The target is peptide methionine sulfoxide reductase from Pseudomonas: MEDQRSKLINKIPLGTSKAKAFGRTYSISRSDFNTGKSIKVYAEELGGTDFISFNYYITENTALLKPCEMPQDKVMSFLREFELITQSS

The starting binder is a nanobody: QLQLVESGGGLVQPGGSLRLSCEASGFTSSHGGMGWYRQAPGKQRELVAYIFRYGTTNYADSVKGRFTISRDNAKNTVYLQMNSLRPEDTAIYYCAKRDVRQYDPRAYYWGKGTPVTVSS

Predicted starting complex, target first:
């Protein structure tokens, strides 16, 4: 089943937050469309040049993860590795 | 053919200004962003300024407040406005674009470079 991807993506709050992955810090943004059935995630490395970008589409029968101009395994590695940083500073 | 062509370098006095341009051709996407690195003789290449797809910018501490990166998406061109130039800004300036097909976040396409000399 493909529910693991939904669980990972749903850890990302709507709007902008910060996360660590790969020893780097990212500003991560989540936007939901179509009553939550279309999710866009975009992240930029703080102080660097890396980025993560993908769409996630949910139907009654399936879910589709679509990277935006990058390998799918990079997106999946990010989703498995990221840890949100609570904004305290 | 994927190409990055820098222009605008030259000789300038301290306190002067230059505007570098980098025109990208053959790229079908701007997702990776673009930026400028520089390398002085005997030193490592260092990031100067970078602009992401949606407009966020990063600058090296040594150039903040003096240099401004911008882009014109219609021309596939990024610019580096360099003000209040100092002799220590002397370097070859290279345009860089992220190679988004590579997993490695340090994989770039590079231009040939445009030399900048700041001297009296």
């Amino acid at each position: 089943m493909e529910d693991q991807r939904s669980k990972l993506i749903n850890k990302i709050p709507l709007g902008t937050s910060k996360a660590k992955a790969f020893g780097r810090t990212y500003s991560i943004s989540r936007s939901d469309f179509n009553t939550g059935k279309s999710i866009k995630v975009y992240a930029e490395e703080l102080g660097g040049t890396d980025f993560i970008s993908f769409n996630y589409y949910i139907t009654e029968n399936t879910a589709l993860l679509k990277p935006c101009e990058m390998p799918q395994d990079k997106v999946m590695s990010f989703l498995r590795e990221f840890e949100l940083i609570t904004q305290s500073s | 053919q994927l190409q990055l062509v820098e222009s605008g370098g030259g000789l300038v006095q301290p306190g002067g200004s230059l505007r570098l341009s980098c025109e990208a051709s053959g790229f079908t996407s701007s997702h990776g962003g673009m930026g400028w690195y520089r390398q002085a003789p005997g030193k490592q290449r260092e990031l100067v300024a970078y602009i992401f797809r949606y407009g966020t910018t990063n600058y090296a501490d040594s150039v903040k407040g003096r240099f401004t990166i911008s882009r014109d998406n219609a021309k596939n061109t990024v610019y580096l406005q360099m003000n209040s130039l100092r002799p220590e800004d002397t370097a070859i300036y290279y345009c860089a674009k992220r190679d988004v097909r590579q997993y490695d976040p340090r994989a770039y396409y590079w231009g040939k470079g445009t030399p900048v000399t700041v001297s009296s």

The site spans target strands carrying Lys40, Tyr42, Glu44, Phe51 and Ser53, loops around Thr49 and Glu69, and a helix bearing Asp73, Lys74 and Ser77. All structures and binding outcomes here come from a prediction model, not from measurement. Residues are numbered sequentially along each chain, without an antibody numbering scheme.

## Candidate 1: F52Q and P105Y

Problem: What do F52Q in CDR2 and P105Y in CDR3 do to the starting design?

Solution: Predicted affinity falls. Neither design can be placed reliably on the target, so contacts cannot explain the loss or assign it to either mutation.

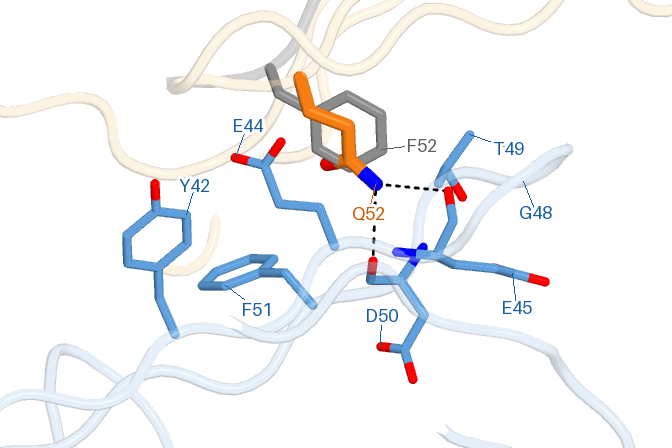
F52Q near target Tyr42, Glu44 and Thr49, with the old side chain gray, the new one orange and target residues blue. Dashes in these pictures mark polar contacts in a single prediction; the discussion ignores those that don't recur across predictions.

## Candidate 2: F52Y

Problem: How does F52Y, which adds a hydroxyl to the ring, compare with the start?

Solution: It is predicted to weaken binding. Its placement is also uncertain, leaving the cause open, and the start remains the best design so far.

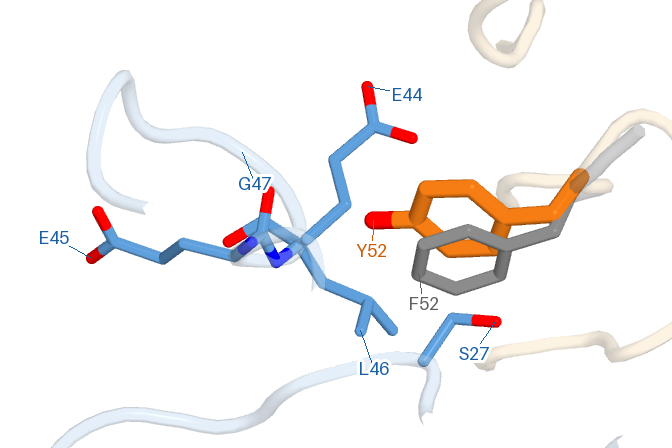
F52Y near target Glu44, Glu45 and Leu46, with the old binder laid onto the new pose.

## Candidate 3: H31Y

Problem: What happens with H31Y in CDR1?

Solution: Predicted affinity rises, and the binder now adopts a well-defined pose. Its Tyr31 rests against target Phe51, Ser53, Cys68 and Glu69, hydrogen-bonds to Lys40, and bonds through its own backbone to Glu69. The larger ring probably fills this partly hydrophobic patch while its hydroxyl reaches a polar partner. H31Y is carried forward.

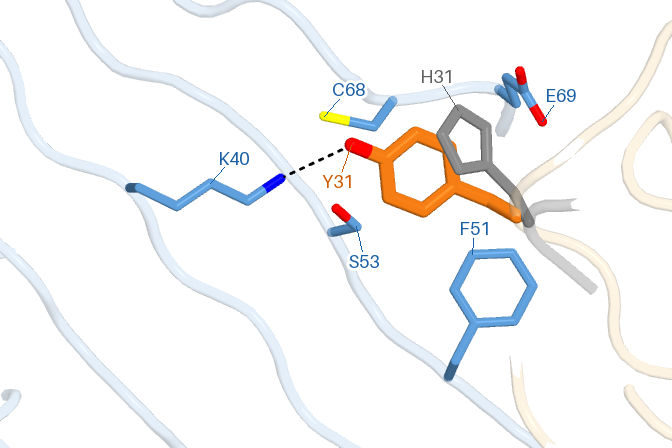
H31Y among target Lys40, Phe51, Ser53, Cys68 and Glu69.

## Candidate 4: F52G

Problem: With binder Tyr31 in place, what does F52G do?

Solution: It brings a predicted loss. Binder Phe52 lies against target Glu44 and Thr49, and with glycine the pose becomes uncertain. Removing the ring probably costs contact surface and may loosen CDR2.

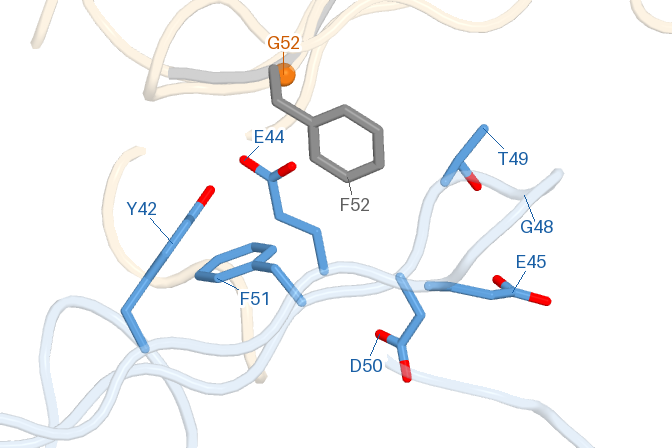
F52G laid onto the earlier design's pose, near target Glu44 and Thr49.

## Candidate 5: N58Y

Problem: How does N58Y in CDR2 fare?

Solution: The candidate is expected to be a weaker binder. Binder Asn58 sits against target Gly47 and hydrogen-bonds to the backbone of Gly48, whereas the tyrosine variant has no dependable placement. Glycines leave a loop's backbone exposed, which may suit a compact amide better than a bulky ring.

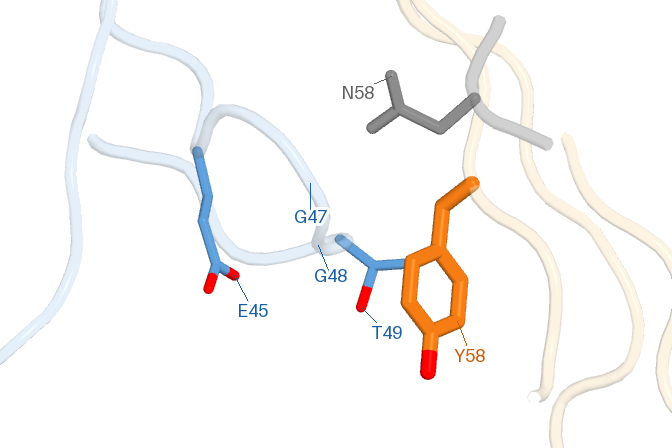
N58Y beside target Glu45, Gly47, Gly48 and Thr49.

## Candidate 6: Y103A

Problem: What follows when Y103A trims a CDR3 side chain to a methyl group?

Solution: The mutation is predicted to be tolerated, with little change. Binder Tyr103 lies along target Asp73, Lys74 and Ser77, hydrogen-bonding to Ser77 and, through its backbone, to Lys74. Alanine keeps only a contact with Lys74, suggesting that the others add little net benefit. The best design so far retains Tyr103.

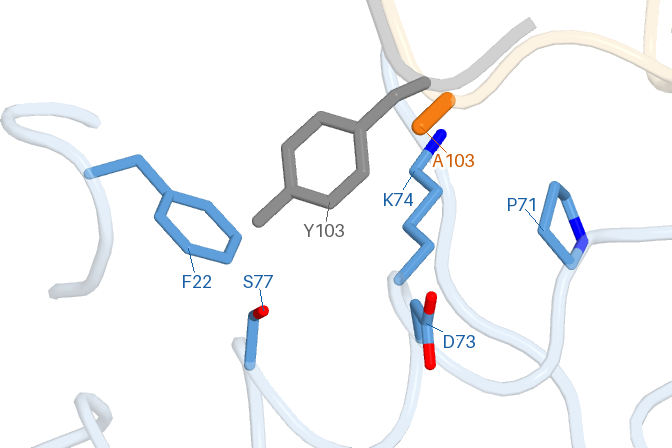
Y103A beside target Asp73, Lys74 and Ser77.

## Candidate 7: T28K

Problem: What does a positive charge in CDR1, from T28K, do?

Solution: Predicted affinity holds about level, and the mutation is not kept. Binder Thr28 only grazes target Glu69, and lysine finds no lasting partner. Binder Tyr31 also loses its hydrogen bonds to target Lys40 and Glu69 and its contact with Ser53, so these may be dispensable.

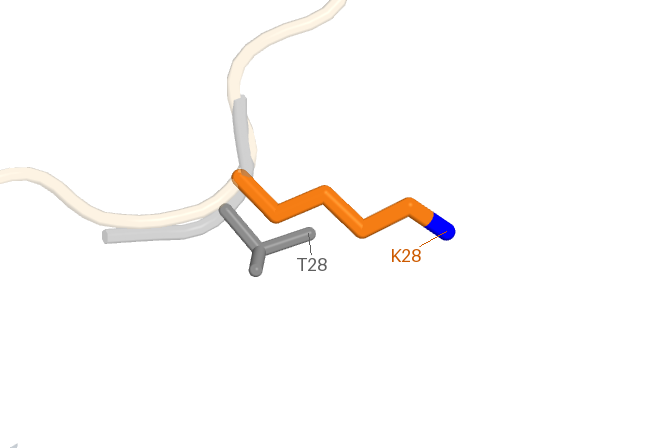
T28K, with no target residue close enough to be drawn.

## Candidate 8: S29D

Problem: What about a negative charge one position along, from S29D?

Solution: This is a predicted gain. Binder Ser29 hydrogen-bonds to target Glu69, while Asp29 puts a like charge near it, which would normally be unfavorable. Binder Tyr31 gains a contact with target Tyr42, so a shift in the loop may compensate, but the local contacts do not explain the result. S29D joins H31Y in the best design so far.

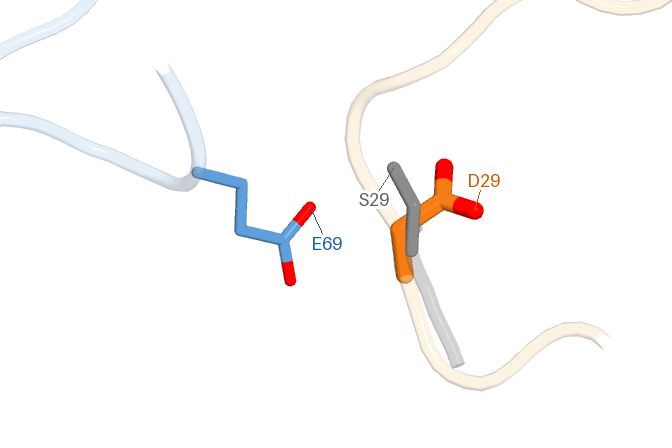
S29D beside target Glu69.

## Candidate 9: R53N

Problem: How does the design respond to R53N in CDR2?

Solution: Binding is predicted to weaken. Binder Arg53 just brushes target Tyr42, and asparagine makes no consistent contact. Although binder Thr56 gains packing against target Glu44, binder Tyr31 loses its contacts with target Tyr42 and Ser53 and its backbone bond to Glu69. The cost may therefore be indirect.

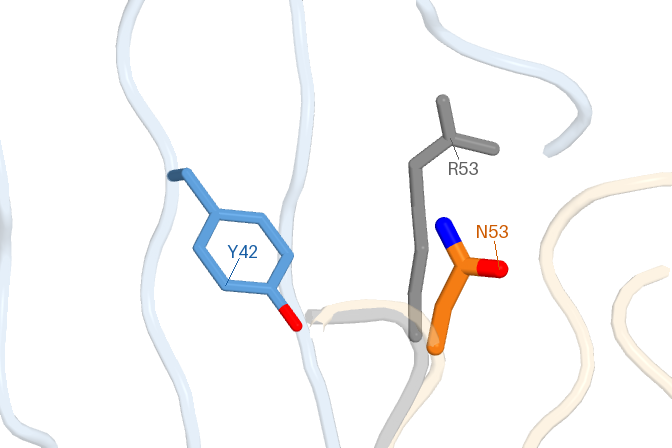
R53N beside target Tyr42.

## Candidate 10: F52G and Y103W

Problem: What happens when F52G removes one ring and Y103W enlarges another?

Solution: Predicted affinity falls sharply. Before the mutations, binder Phe52 meets target Glu44 and Thr49, and binder Tyr103 meets the target helix. Afterward, no pose is trustworthy. F52G is already unfavorable alone and probably contributes, but the effect of tryptophan is not isolated.

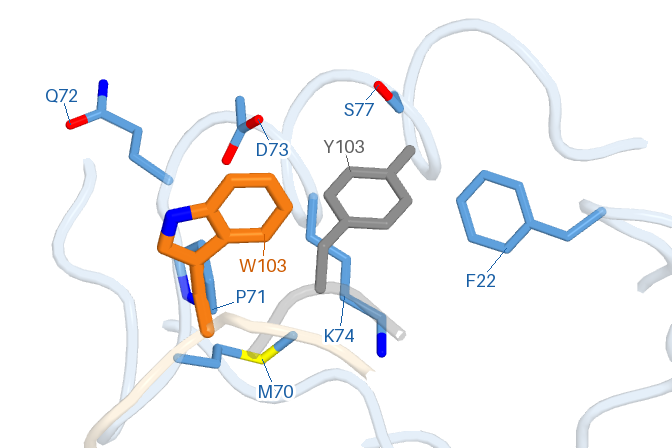
Y103W laid onto the earlier design's pose, near target Asp73, Lys74 and Ser77.

## Candidate 11: T56I

Problem: What is the effect of T56I in CDR2?

Solution: It is predicted to be highly damaging. Binder Thr56 hydrogen-bonds to target Glu44, and the variant cannot be positioned with confidence. Isoleucine keeps threonine's branched shape but lacks its hydroxyl, so it probably leaves the carboxylate facing a greasy group with no hydrogen bond to offer.

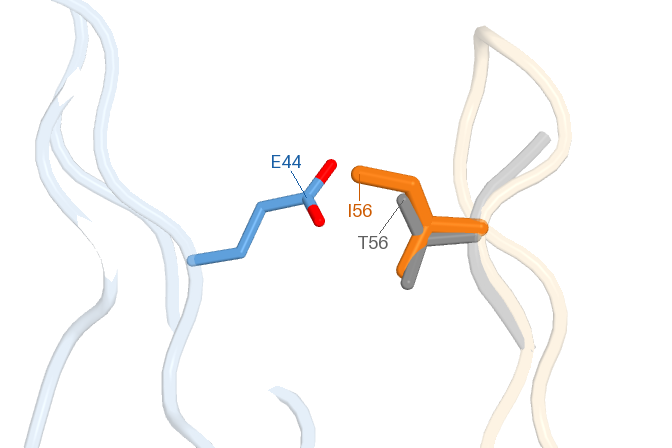
T56I laid onto the earlier design's pose, beside target Glu44.

## Candidate 12: D29R

Problem: What does reversing a CDR1 charge with D29R do?

Solution: The result is a predicted loss. Binder Arg29 replaces the like-charge pairing with a salt bridge to target Glu69, and binder Asn58 gains a bond to the backbone of target Glu45. However, binder Ser30 loses its backbone bond to Glu69, and binder Tyr31 loses contact with target Tyr42 and Ser53. The seating of CDR1 may matter more than one charge pair.

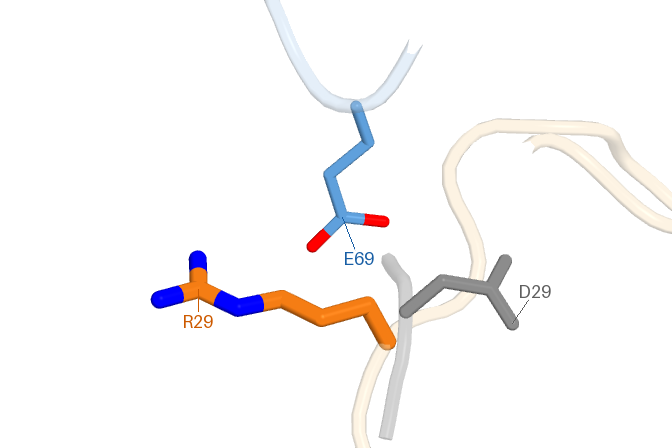
D29R beside target Glu69.

## Candidate 13: F52Q and Y103N

Problem: How do F52Q and Y103N, two swaps from ring to amide, fare together?

Solution: The candidate is expected to be a much weaker binder. The original rings cover target Glu44, Thr49 and the helix, and without them the binding geometry is unresolved. This fits a preference for phenylalanine at binder position 52, though the two effects cannot be separated.

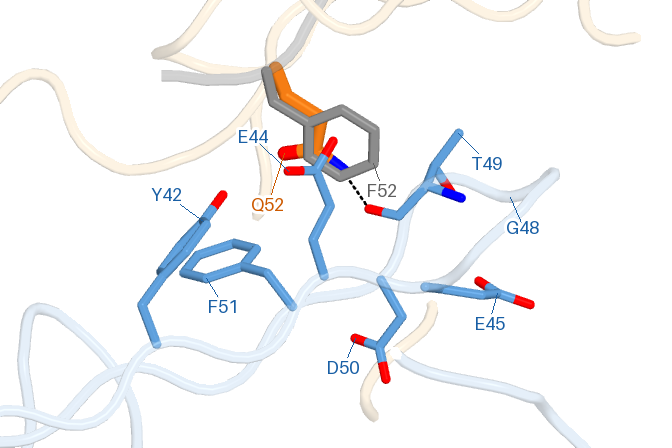
F52Q near target Tyr42, Glu44 and Thr49.

## Candidate 14: Y31K and Y108N

Problem: What comes of pairing Y31K in CDR1 with Y108N in CDR3?

Solution: Predicted affinity falls. Binder Tyr31 covers the patch around target Phe51, and binder Tyr108 hydrogen-bonds to target Thr49, but neither replacement stays in contact. Binder Ser30 also loses its backbone bond to target Glu69. A new salt bridge from binder Arg53 to Glu69 and a bond from binder Asn58 to the target's Glu45 backbone apparently cannot compensate.

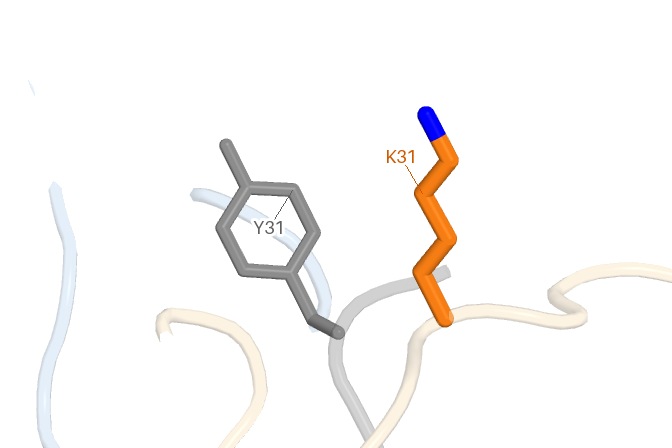
Y31K, with the old binder laid onto the new pose and no target residue near enough to draw.

## Candidate 15: Y31H and Y50G

Problem: What happens when Y31H restores the starting histidine and Y50G removes a CDR2 side chain?

Solution: The pair brings a large predicted loss. Binder Tyr31 and Tyr50 press against the target's Phe51 patch and Thr49 respectively, and the variant has no convincing pose. This agrees with the earlier advantage of tyrosine over histidine, while the share due to Y50G is unknown.

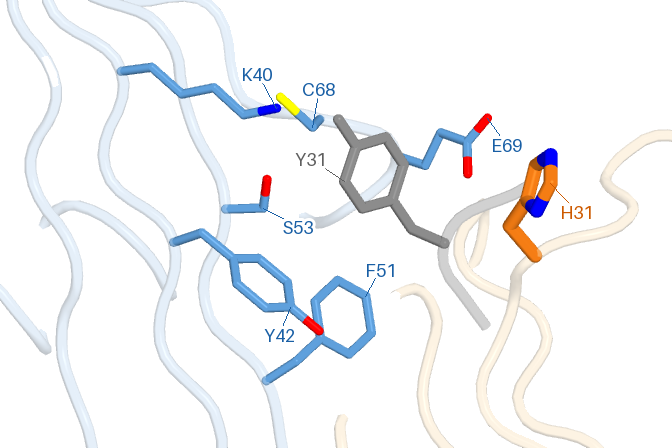
Y31H laid onto the earlier design's pose, among target Lys40, Phe51, Cys68 and Glu69.

## Candidate 16: R98K and D104S

Problem: What do R98K and D104S do together in CDR3?

Solution: They are predicted to strengthen binding greatly, and both are kept. Binder Arg98 forms a salt bridge with target Asp50 but sits near the positive charge of target Lys74. Lys98 instead nestles against target Thr49, hydrogen-bonding to its side chain and backbone. Binder Asp104 has no stable contact, whereas Ser104 lightly touches Lys74.

Binder Tyr31 gives up its contact with target Tyr42, and binder Tyr103 its backbone bond to target Lys74. A closer fit at Thr49 and less repulsion may outweigh those losses, but neither mutation can be credited alone.

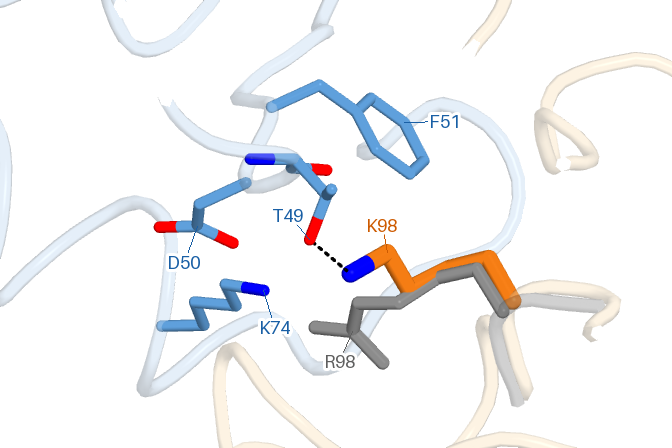
R98K among target Thr49, Asp50, Phe51 and Lys74.

## What this target wants

The best design overall carries S29D, H31Y, R98K and D104S: QLQLVESGGGLVQPGGSLRLSCEASGFTDSYGGMGWYRQAPGKQRELVAYIFRYGTTNYADSVKGRFTISRDNAKNTVYLQMNSLRPEDTAIYYCAKKDVRQYSPRAYYWGKGTPVTVSS

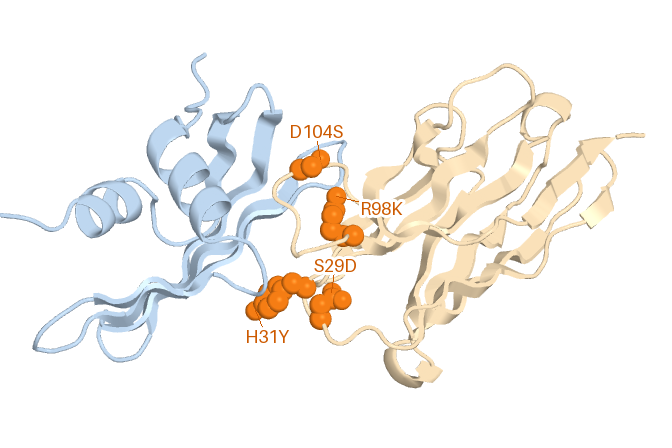
The final complex, with the target pale blue, the binder pale orange and side chains that differ from the start as orange spheres.

This design has a confidently modelled interface and is expected to be a far stronger binder than the start.

In CDR1, the predictions favor tyrosine at binder position 31, against target Phe51, Cys68 and Glu69. They also prefer aspartate to serine or arginine at binder position 29, despite the nearby negative charge. In CDR2, they favor Phe52 over target Glu44 and Thr49, together with small hydrogen-bonding side chains: binder Thr56 for target Glu44, and binder Asn58 for the backbone around target Gly48. Binder Arg53 is preferred to asparagine, although it makes little contact.

Target Thr49 is a hub, met by binder Leu47, Tyr50, Phe52, Lys98 and Tyr108. Here the predictions favor Lys98, tested only alongside Ser104. Binder positions 28 and 103 appear more forgiving, accepting lysine and alanine respectively.

The predictions argue against replacing binder Tyr31 or Phe52, putting a hydrophobic side chain at 56, or adding a bulky ring at 58. They also caution against choosing mutations by charge alone, since both candidates that gain a salt bridge to target Glu69 lose CDR1 contacts and fall in predicted affinity.